The starting design was a 71-residue minibinder against an RTX toxin-activating lysine-acyltransferase from Gammaproteobacteria. It lay along the target with three helices, their connecting loops and a short C-terminal strand. All structures and binding effects described here came from calculation, not experiment.

Target sequence: MNTIRVVCPSCFPDKDWSESEVLGSMVWLWHHDTLRQDATLPEIIGFLMPPIKLRQFILFYDSDRPIGYISWANFNATAESLYKKSHFNLLDNEQYWNCGDRTWIIDYFAPFGDYKKILNLSREMFPRSVVRFLKHKELQSKERTVFLYRGIDVSRAEMHSWDQKYPLGIE

Starting binder sequence: MSERDRRALAAGLAELADLRRRARSSSGEDADRLRKQARDLFAYLLPAVGPLPDDDLEQAIRSGVIEPISD

Predicted complex (target, then binder):
Amino acid sequence: MNTIRVVCPSCFPDKDWSESEVLGSMVWLWHHDTLRQDATLPEIIGFLMPPIKLRQFILFYDSDRPIGYISWANFNATAESLYKKSHFNLLDNEQYWNCGDRTWIIDYFAPFGDYKKILNLSREMFPRSVVRFLKHKELQSKERTVFLYRGIDVSRAEMHSWDQKYPLGIE
Amino acid sequence: MSERDRRALAAGLAELADLRRRARSSSGEDADRLRKQARDLFAYLLPAVGPLPDDDLEQAIRSGVIEPISD
């Protein structure tokens, strides 16, 4: 039975859900990753509870098994500028998770390889969204690249207009 | 992931483990400082493993779903 079930309180505000169940599923997923499996409880809570409490996540299940999730922050220009810096830590800056209109994917995690499936579903679930995300260009150099991502109903021109409306920090 | 990046990640994981060990054997302000350093390193390393593996990212760029921002 290969039915994808989604927990997304922002998409389905009338559907019952549980913060502790969502947290448990996300932690269970972390257990399968070398970096995350040794995380301390403060690191786990600091990265997972803010988006859970803010309803800024999508959690995906294959039947009863968690397969991955996406979480995001809504930055103002200041938080965006800070987030791009290699020494900034959102874990210690909870106030920035929802402080503006510049949406950034913070975590996009699928330890069993279901990234394409989750990407396709998220584009359909948020068809009119434009977001940014950060990825290391080269780990040693600490250089990172910012990417734009668009929902299924957003044209390239619309995405670029959004980017201009919210210009990436100059700082 | 390139071999250079794999080695850098392994080195980062080793440093993280060392910071956590030293924090456990310390107290007071020293332990707090080491825990902060560990949290900062952890948060820095997280994007290196996600989001989106390099192959999936390349495919999404090719299809126009994802675009890099120059600069």

The binder's first two helices lay against the target's Leu35 region and its loop from His136 to Gln140. The following loop passed the target's Tyr108 and Tyr115, and the C-terminal segment paired with the target strand from Val146 to Arg150. Mutations were all in the binder, and each mutant was compared with the reference, the best design so far.

The first mutant was Tyr44→Phe, in helix 2. The tyrosine packed against the target's Ser86, His136, Leu139 and Lys142 and hydrogen-bonded to the backbone of Leu139. Computed binding was essentially unchanged, and the starting design remained the reference. Phenylalanine kept the packing but lost the bond to Leu139, suggesting that the hydroxyl added little.

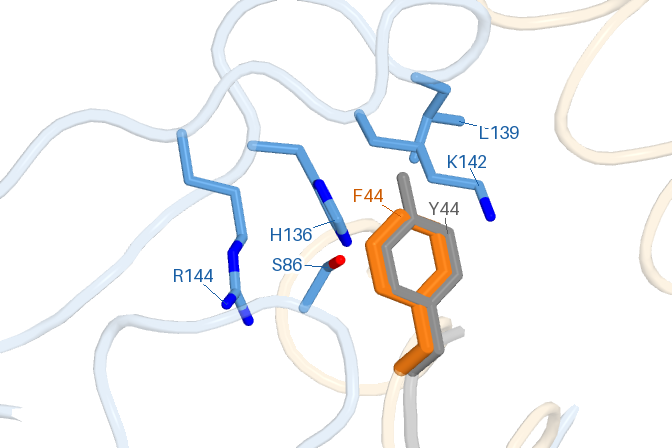
Tyr44→Phe near the target's Ser86, His136, Leu139 and Lys142, with the old side chain gray, the new one orange and target residues blue. The close-ups each come from a single predicted structure, whose polar contacts are dashed; the text goes by what most predictions agree on, which may be fewer bonds.

Next came Leu9→Met + Phe42→Tyr. Leu9, in helix 1, only grazed the target's Leu139, while Phe42, in helix 2, sat against the target's Trp30, Leu35, Ala39, Glu43 and Phe47. The pair was disfavored by the calculation and dropped. Methionine packed against Leu139, but tyrosine lost touch with Phe47. A hydroxyl may have suited this largely nonpolar patch poorly, although either mutation could have been responsible.

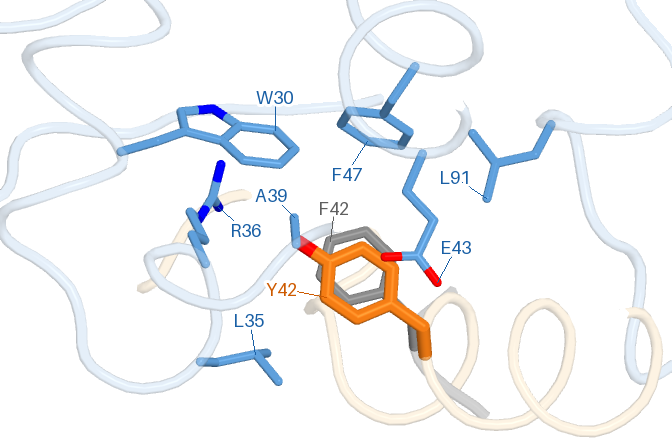
Phe42→Tyr among the target's Trp30, Leu35, Ala39, Glu43 and Phe47.

Pro53→Val replaced a loop residue that rested on the target's Tyr115. It was predicted to be harmless, without improving on the reference. Valine found no lasting partner, and nearby contacts shifted: the binder's Val49 left the target's Leu35 for Tyr108 and Phe133. Such gains may have offset the losses.

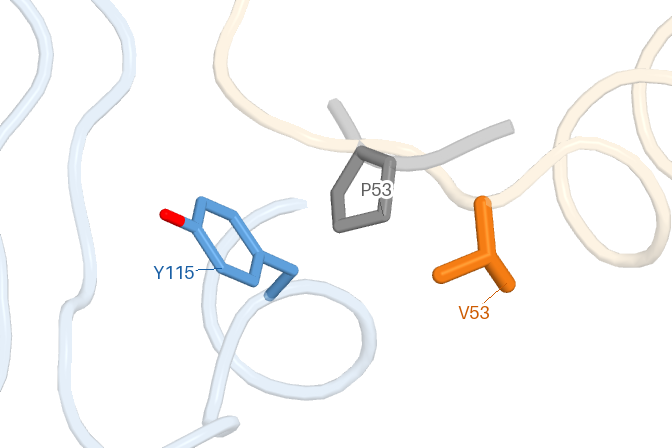
Pro53→Val beside the target's Tyr115.

Arg4→Ser + Pro51→Gly altered helix 1 and the loop after helix 2. Arg4 formed a salt bridge with the target's Glu138, and the backbone of Pro51 hydrogen-bonded to the target's Lys135. Computed binding went up, and this mutant became the reference. Serine had no stable contact, while glycine made a backbone-to-backbone hydrogen bond with the target's Tyr108, though that bond came and went in later models. Glycine has an amide hydrogen and a flexibility that proline lacks, which may have let the loop settle better, but neither mutation was tested alone.

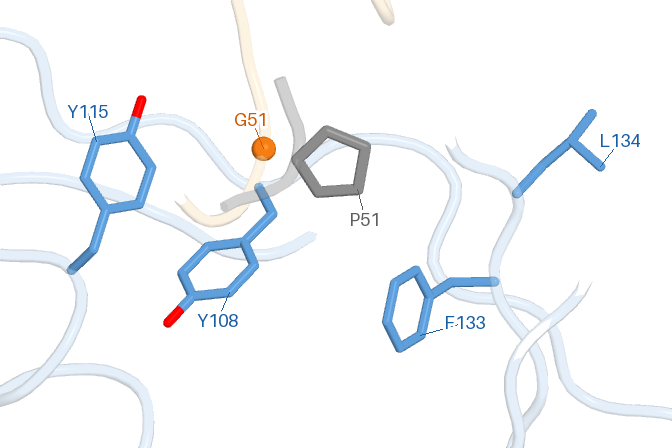
Pro51→Gly near the target's Tyr108, Tyr115, Phe133 and Leu134.

In helix 3, Gln59→Glu changed a residue hydrogen-bonded to the target's Lys116. Predicted binding stayed about level, so the reference stood. Glutamate turned the contact into a salt bridge. Ion pairs near solvent often gain little over neutral hydrogen bonds, because both charges must shed water.

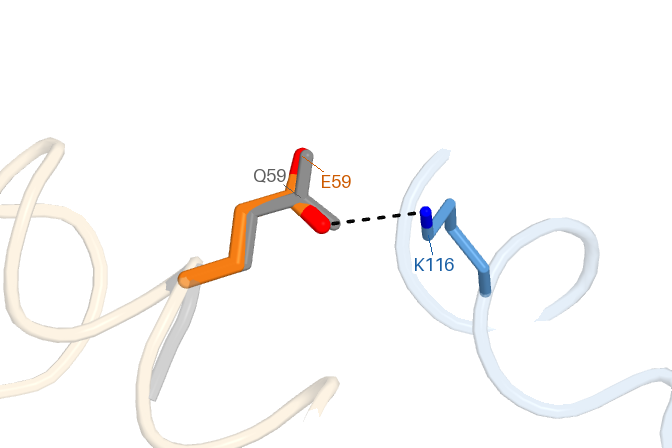
Gln59→Glu beside the target's Lys116.

Gly64→Asp + Pro68→Phe involved the C-terminal segment. The backbone of Gly64 hydrogen-bonded to the target's Arg150, and Pro68, in the strand, lay against the target's Phe147. This mutant was a poorer predicted binder and was set aside. Aspartate kept the backbone bond, and phenylalanine touched the target's Thr145 as well as Phe147, while the binder's Ile69 lost the target's Leu168. These contacts did not clearly explain the decline. The loop may have needed glycine's flexibility, or the ring may have been too bulky.

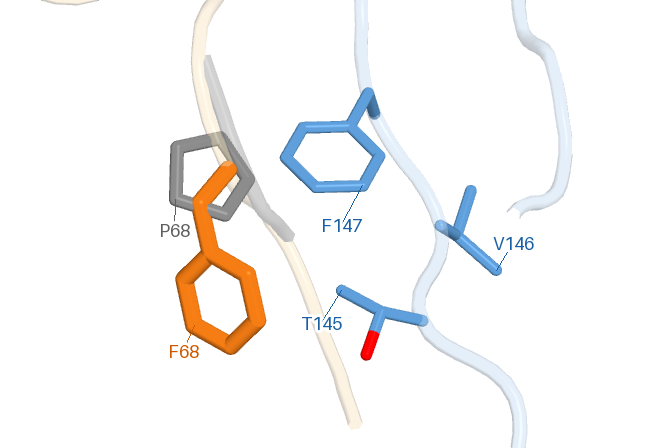
Pro68→Phe along the target's Thr145, Val146 and Phe147.

Both mutations in Asp5→Ile + Arg20→Asn fell in helix 1. Asp5 hydrogen-bonded to the backbone of the target's Leu139. Arg20 bonded to the backbone of the target's Asp38 and formed a salt bridge with its Glu43. Computed binding went down sharply, and the reference was retained. Isoleucine only brushed the target's Lys137 and Leu139, and asparagine scarcely reached its Thr40. An isoleucine side chain cannot hydrogen-bond, and asparagine is short and uncharged, so the helix probably suffered from losing polar anchors at both ends.

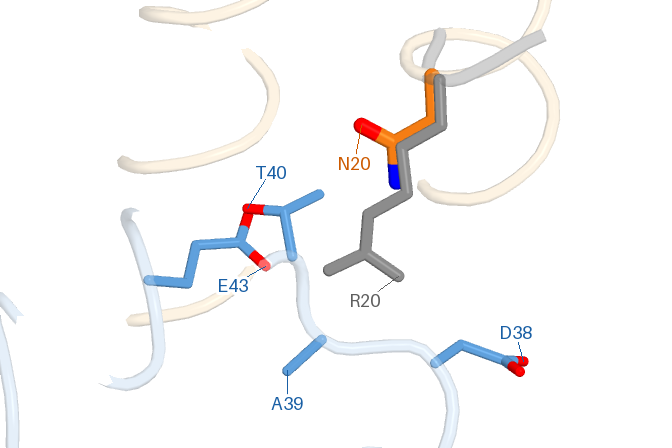
Arg20→Asn near the target's Asp38, Ala39, Thr40 and Glu43.

Pro47→Glu changed a helix 2 residue that packed against the target's His136. The mutation was predicted to strengthen binding and joined Ser4 and Gly51 in a new reference. Glutamate kept that packing, hydrogen-bonded to His136 and formed a salt bridge with the target's Arg144. Nearby, the backbone of the binder's Gly50 gained a bond to the target's Lys135, while the binder's Tyr44 gave up some contacts. The benefit could have come from a long polar side chain reaching the target, from removing a proline from a helix, or from both.

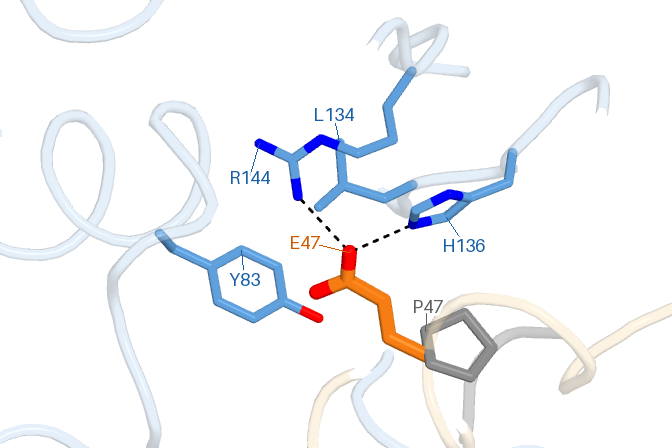
Pro47→Glu near the target's Tyr83, His136 and Arg144.

Lys36→Thr + Glu47→Lys revisited that position and another in helix 2. Lys36 was paired with the target's Asp92, and Glu47 with its His136 and Arg144. The calculation neither favored nor disfavored the mutant, which was not adopted. Threonine had no consistent contact. Lysine turned to pack against the target's Tyr83 and hydrogen-bond to the backbone of Tyr83, Lys85 and Phe88. Unless the mutations offset each other, neither salt bridge was essential, and position 47 could use a long polar residue of either charge.

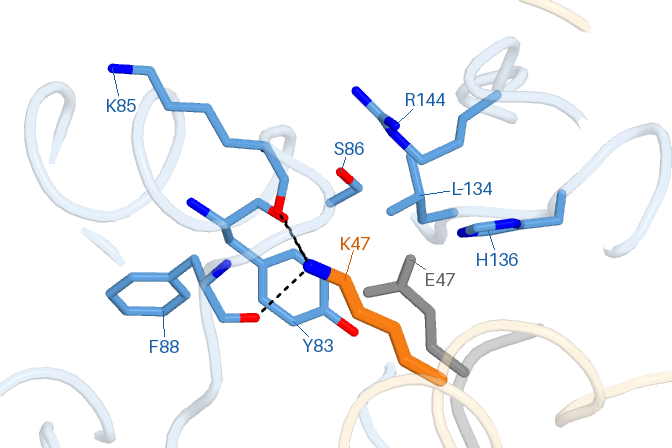
Glu47→Lys among the target's Tyr83, Lys85, Phe88, His136 and Arg144.

Leu52→Glu + Glu67→Phe combined a loop mutation with a strand mutation. Leu52 packed against the target's Tyr108 and Tyr115. Glu67 formed a salt bridge with the target's Arg156, hydrogen-bonded to its His160 and touched its Met159. Together the mutations were predicted to be harmful, and they were discarded. Both new residues kept their backbone bonds and their neighbors, but phenylalanine could only pack against Arg156 and His160. The likely costs, which could not be separated, were those lost polar bonds and a charge placed against aromatic rings at position 52.

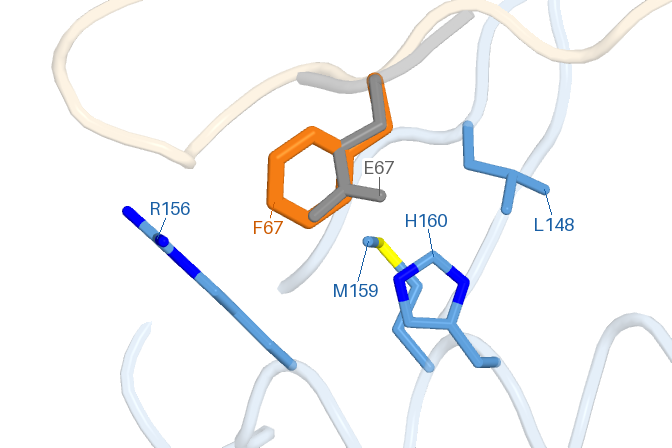
Glu67→Phe near the target's Leu148, Arg156, Met159 and His160.

Pro68→Glu returned to the strand residue lying on the target's Phe147. Computed binding hardly moved, and the reference kept its proline. Glutamate touched the target's Thr145 and Phe147, as phenylalanine had. Proline was evidently dispensable, so the earlier decline more likely arose from Gly64→Asp or from the aromatic ring itself.

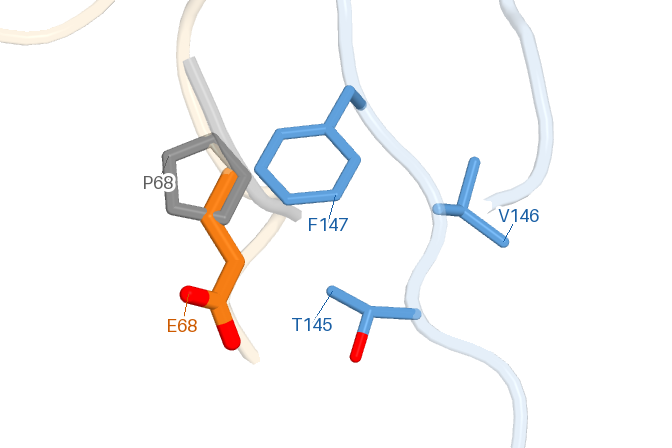
Pro68→Glu along the target's Thr145, Val146 and Phe147.

With Leu45→Met, the mutation fell on a helix 2 residue packed against the target's Leu35. It was predicted to be harmless but was not carried forward. Methionine made the same contact, as might be expected of a nonpolar side chain of similar size.

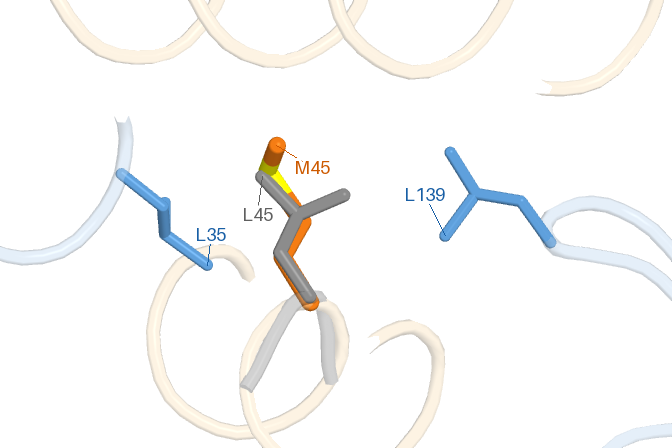
Leu45→Met near the target's Leu35 and Leu139.

Arg20→Met + Leu45→Gly changed both helices facing that region. Arg20 engaged the target's Asp38, Thr40 and Glu43, and Leu45 covered its Leu35. The mutant was a much poorer predicted binder and was rejected. Methionine merely skimmed Thr40, glycine hardly met Leu35, and the binder's Leu46 lost Leu35 too. Both mutants lacking Arg20 had now fared very badly, pointing to its charge and hydrogen bonding. Each carried another mutation, however, and glycine here both removed packing and could have destabilized the helix.

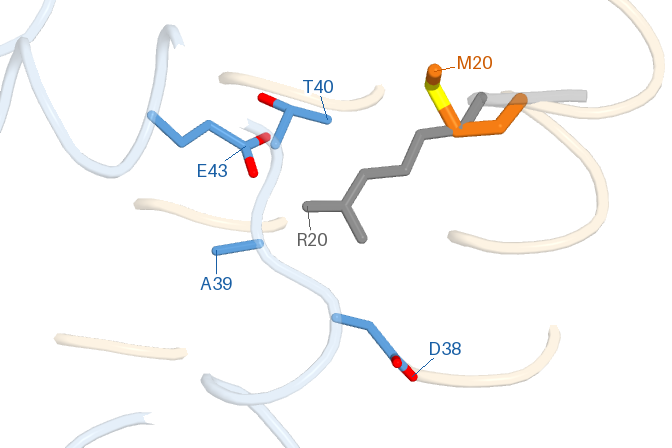
Arg20→Met near the target's Asp38, Ala39, Thr40 and Glu43.

Phe42→Ile replaced the helix 2 ring that, in this reference, touched the target's Trp30, Leu35, Ala39 and Glu43. Predicted binding held steady, leaving the reference in place. Isoleucine packed against the target's Phe47 instead, and the binder's Arg39 and Ala43 picked up the target's Leu91 and Phe47, respectively. This repacking apparently allowed a smaller nonpolar residue to serve.

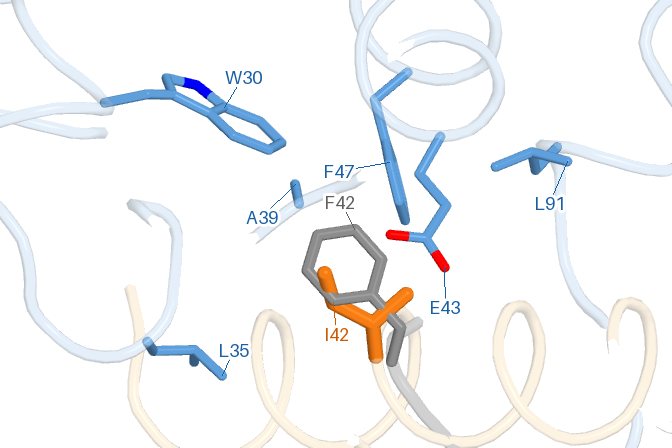
Phe42→Ile among the target's Trp30, Leu35, Ala39, Glu43 and Phe47.

Val65→Asn changed the loop just before the strand. Valine packed against the target's Arg123 and Tyr149 and paired through its backbone with Arg150. The calculation showed no real preference, and valine stayed. Asparagine kept the backbone pairing and lost Tyr149, but added a hydrogen bond to Arg123, plausibly an even trade.

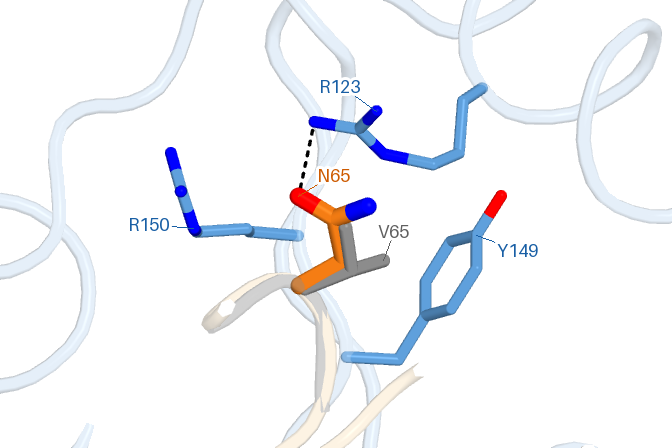
Val65→Asn near the target's Arg123, Tyr149 and Arg150.

The best design overall was Arg4→Ser + Pro47→Glu + Pro51→Gly. It was a far better predicted binder than the starting design, and its interface was modelled with confidence.

Final binder sequence: MSESDRRALAAGLAELADLRRRARSSSGEDADRLRKQARDLFAYLLEAVGGLPDDDLEQAIRSGVIEPISD

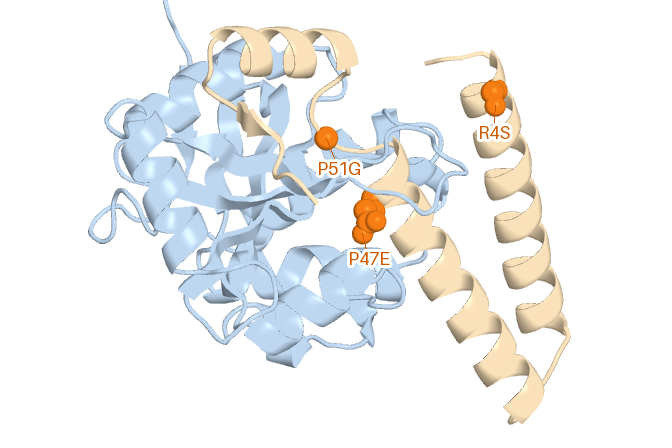
The whole final complex, with the target pale blue, the binder pale orange and side chains that differ from the start as orange spheres.

Taken together, the predictions favored a long polar residue over proline at binder position 47, where glutamate met the target's His136 and Arg144. They also favored glycine at 51 in combination with serine at 4. The target's Leu35 patch suited nonpolar side chains at binder positions 42, 45 and 46, with isoleucine tolerated at 42 and methionine at 45. The binder's Ile66 and Ile69 packed along the paired target strand, though neither was mutated.

Evidence from double mutants favored keeping the binder's Arg20 against the target's Asp38 and Glu43, Asp5 against the Leu139 backbone, Leu52 against Tyr108 and Tyr115, and Glu67 against Arg156 and His160. Binder positions 53, 59 and 65 accepted the substitutions tried, as 44 accepted phenylalanine and 68 glutamate. The predictions argued against removing the polar anchors, charging position 52 or cutting position 45 down to glycine, and gave reason for caution with tyrosine at 42 and aspartate at 64.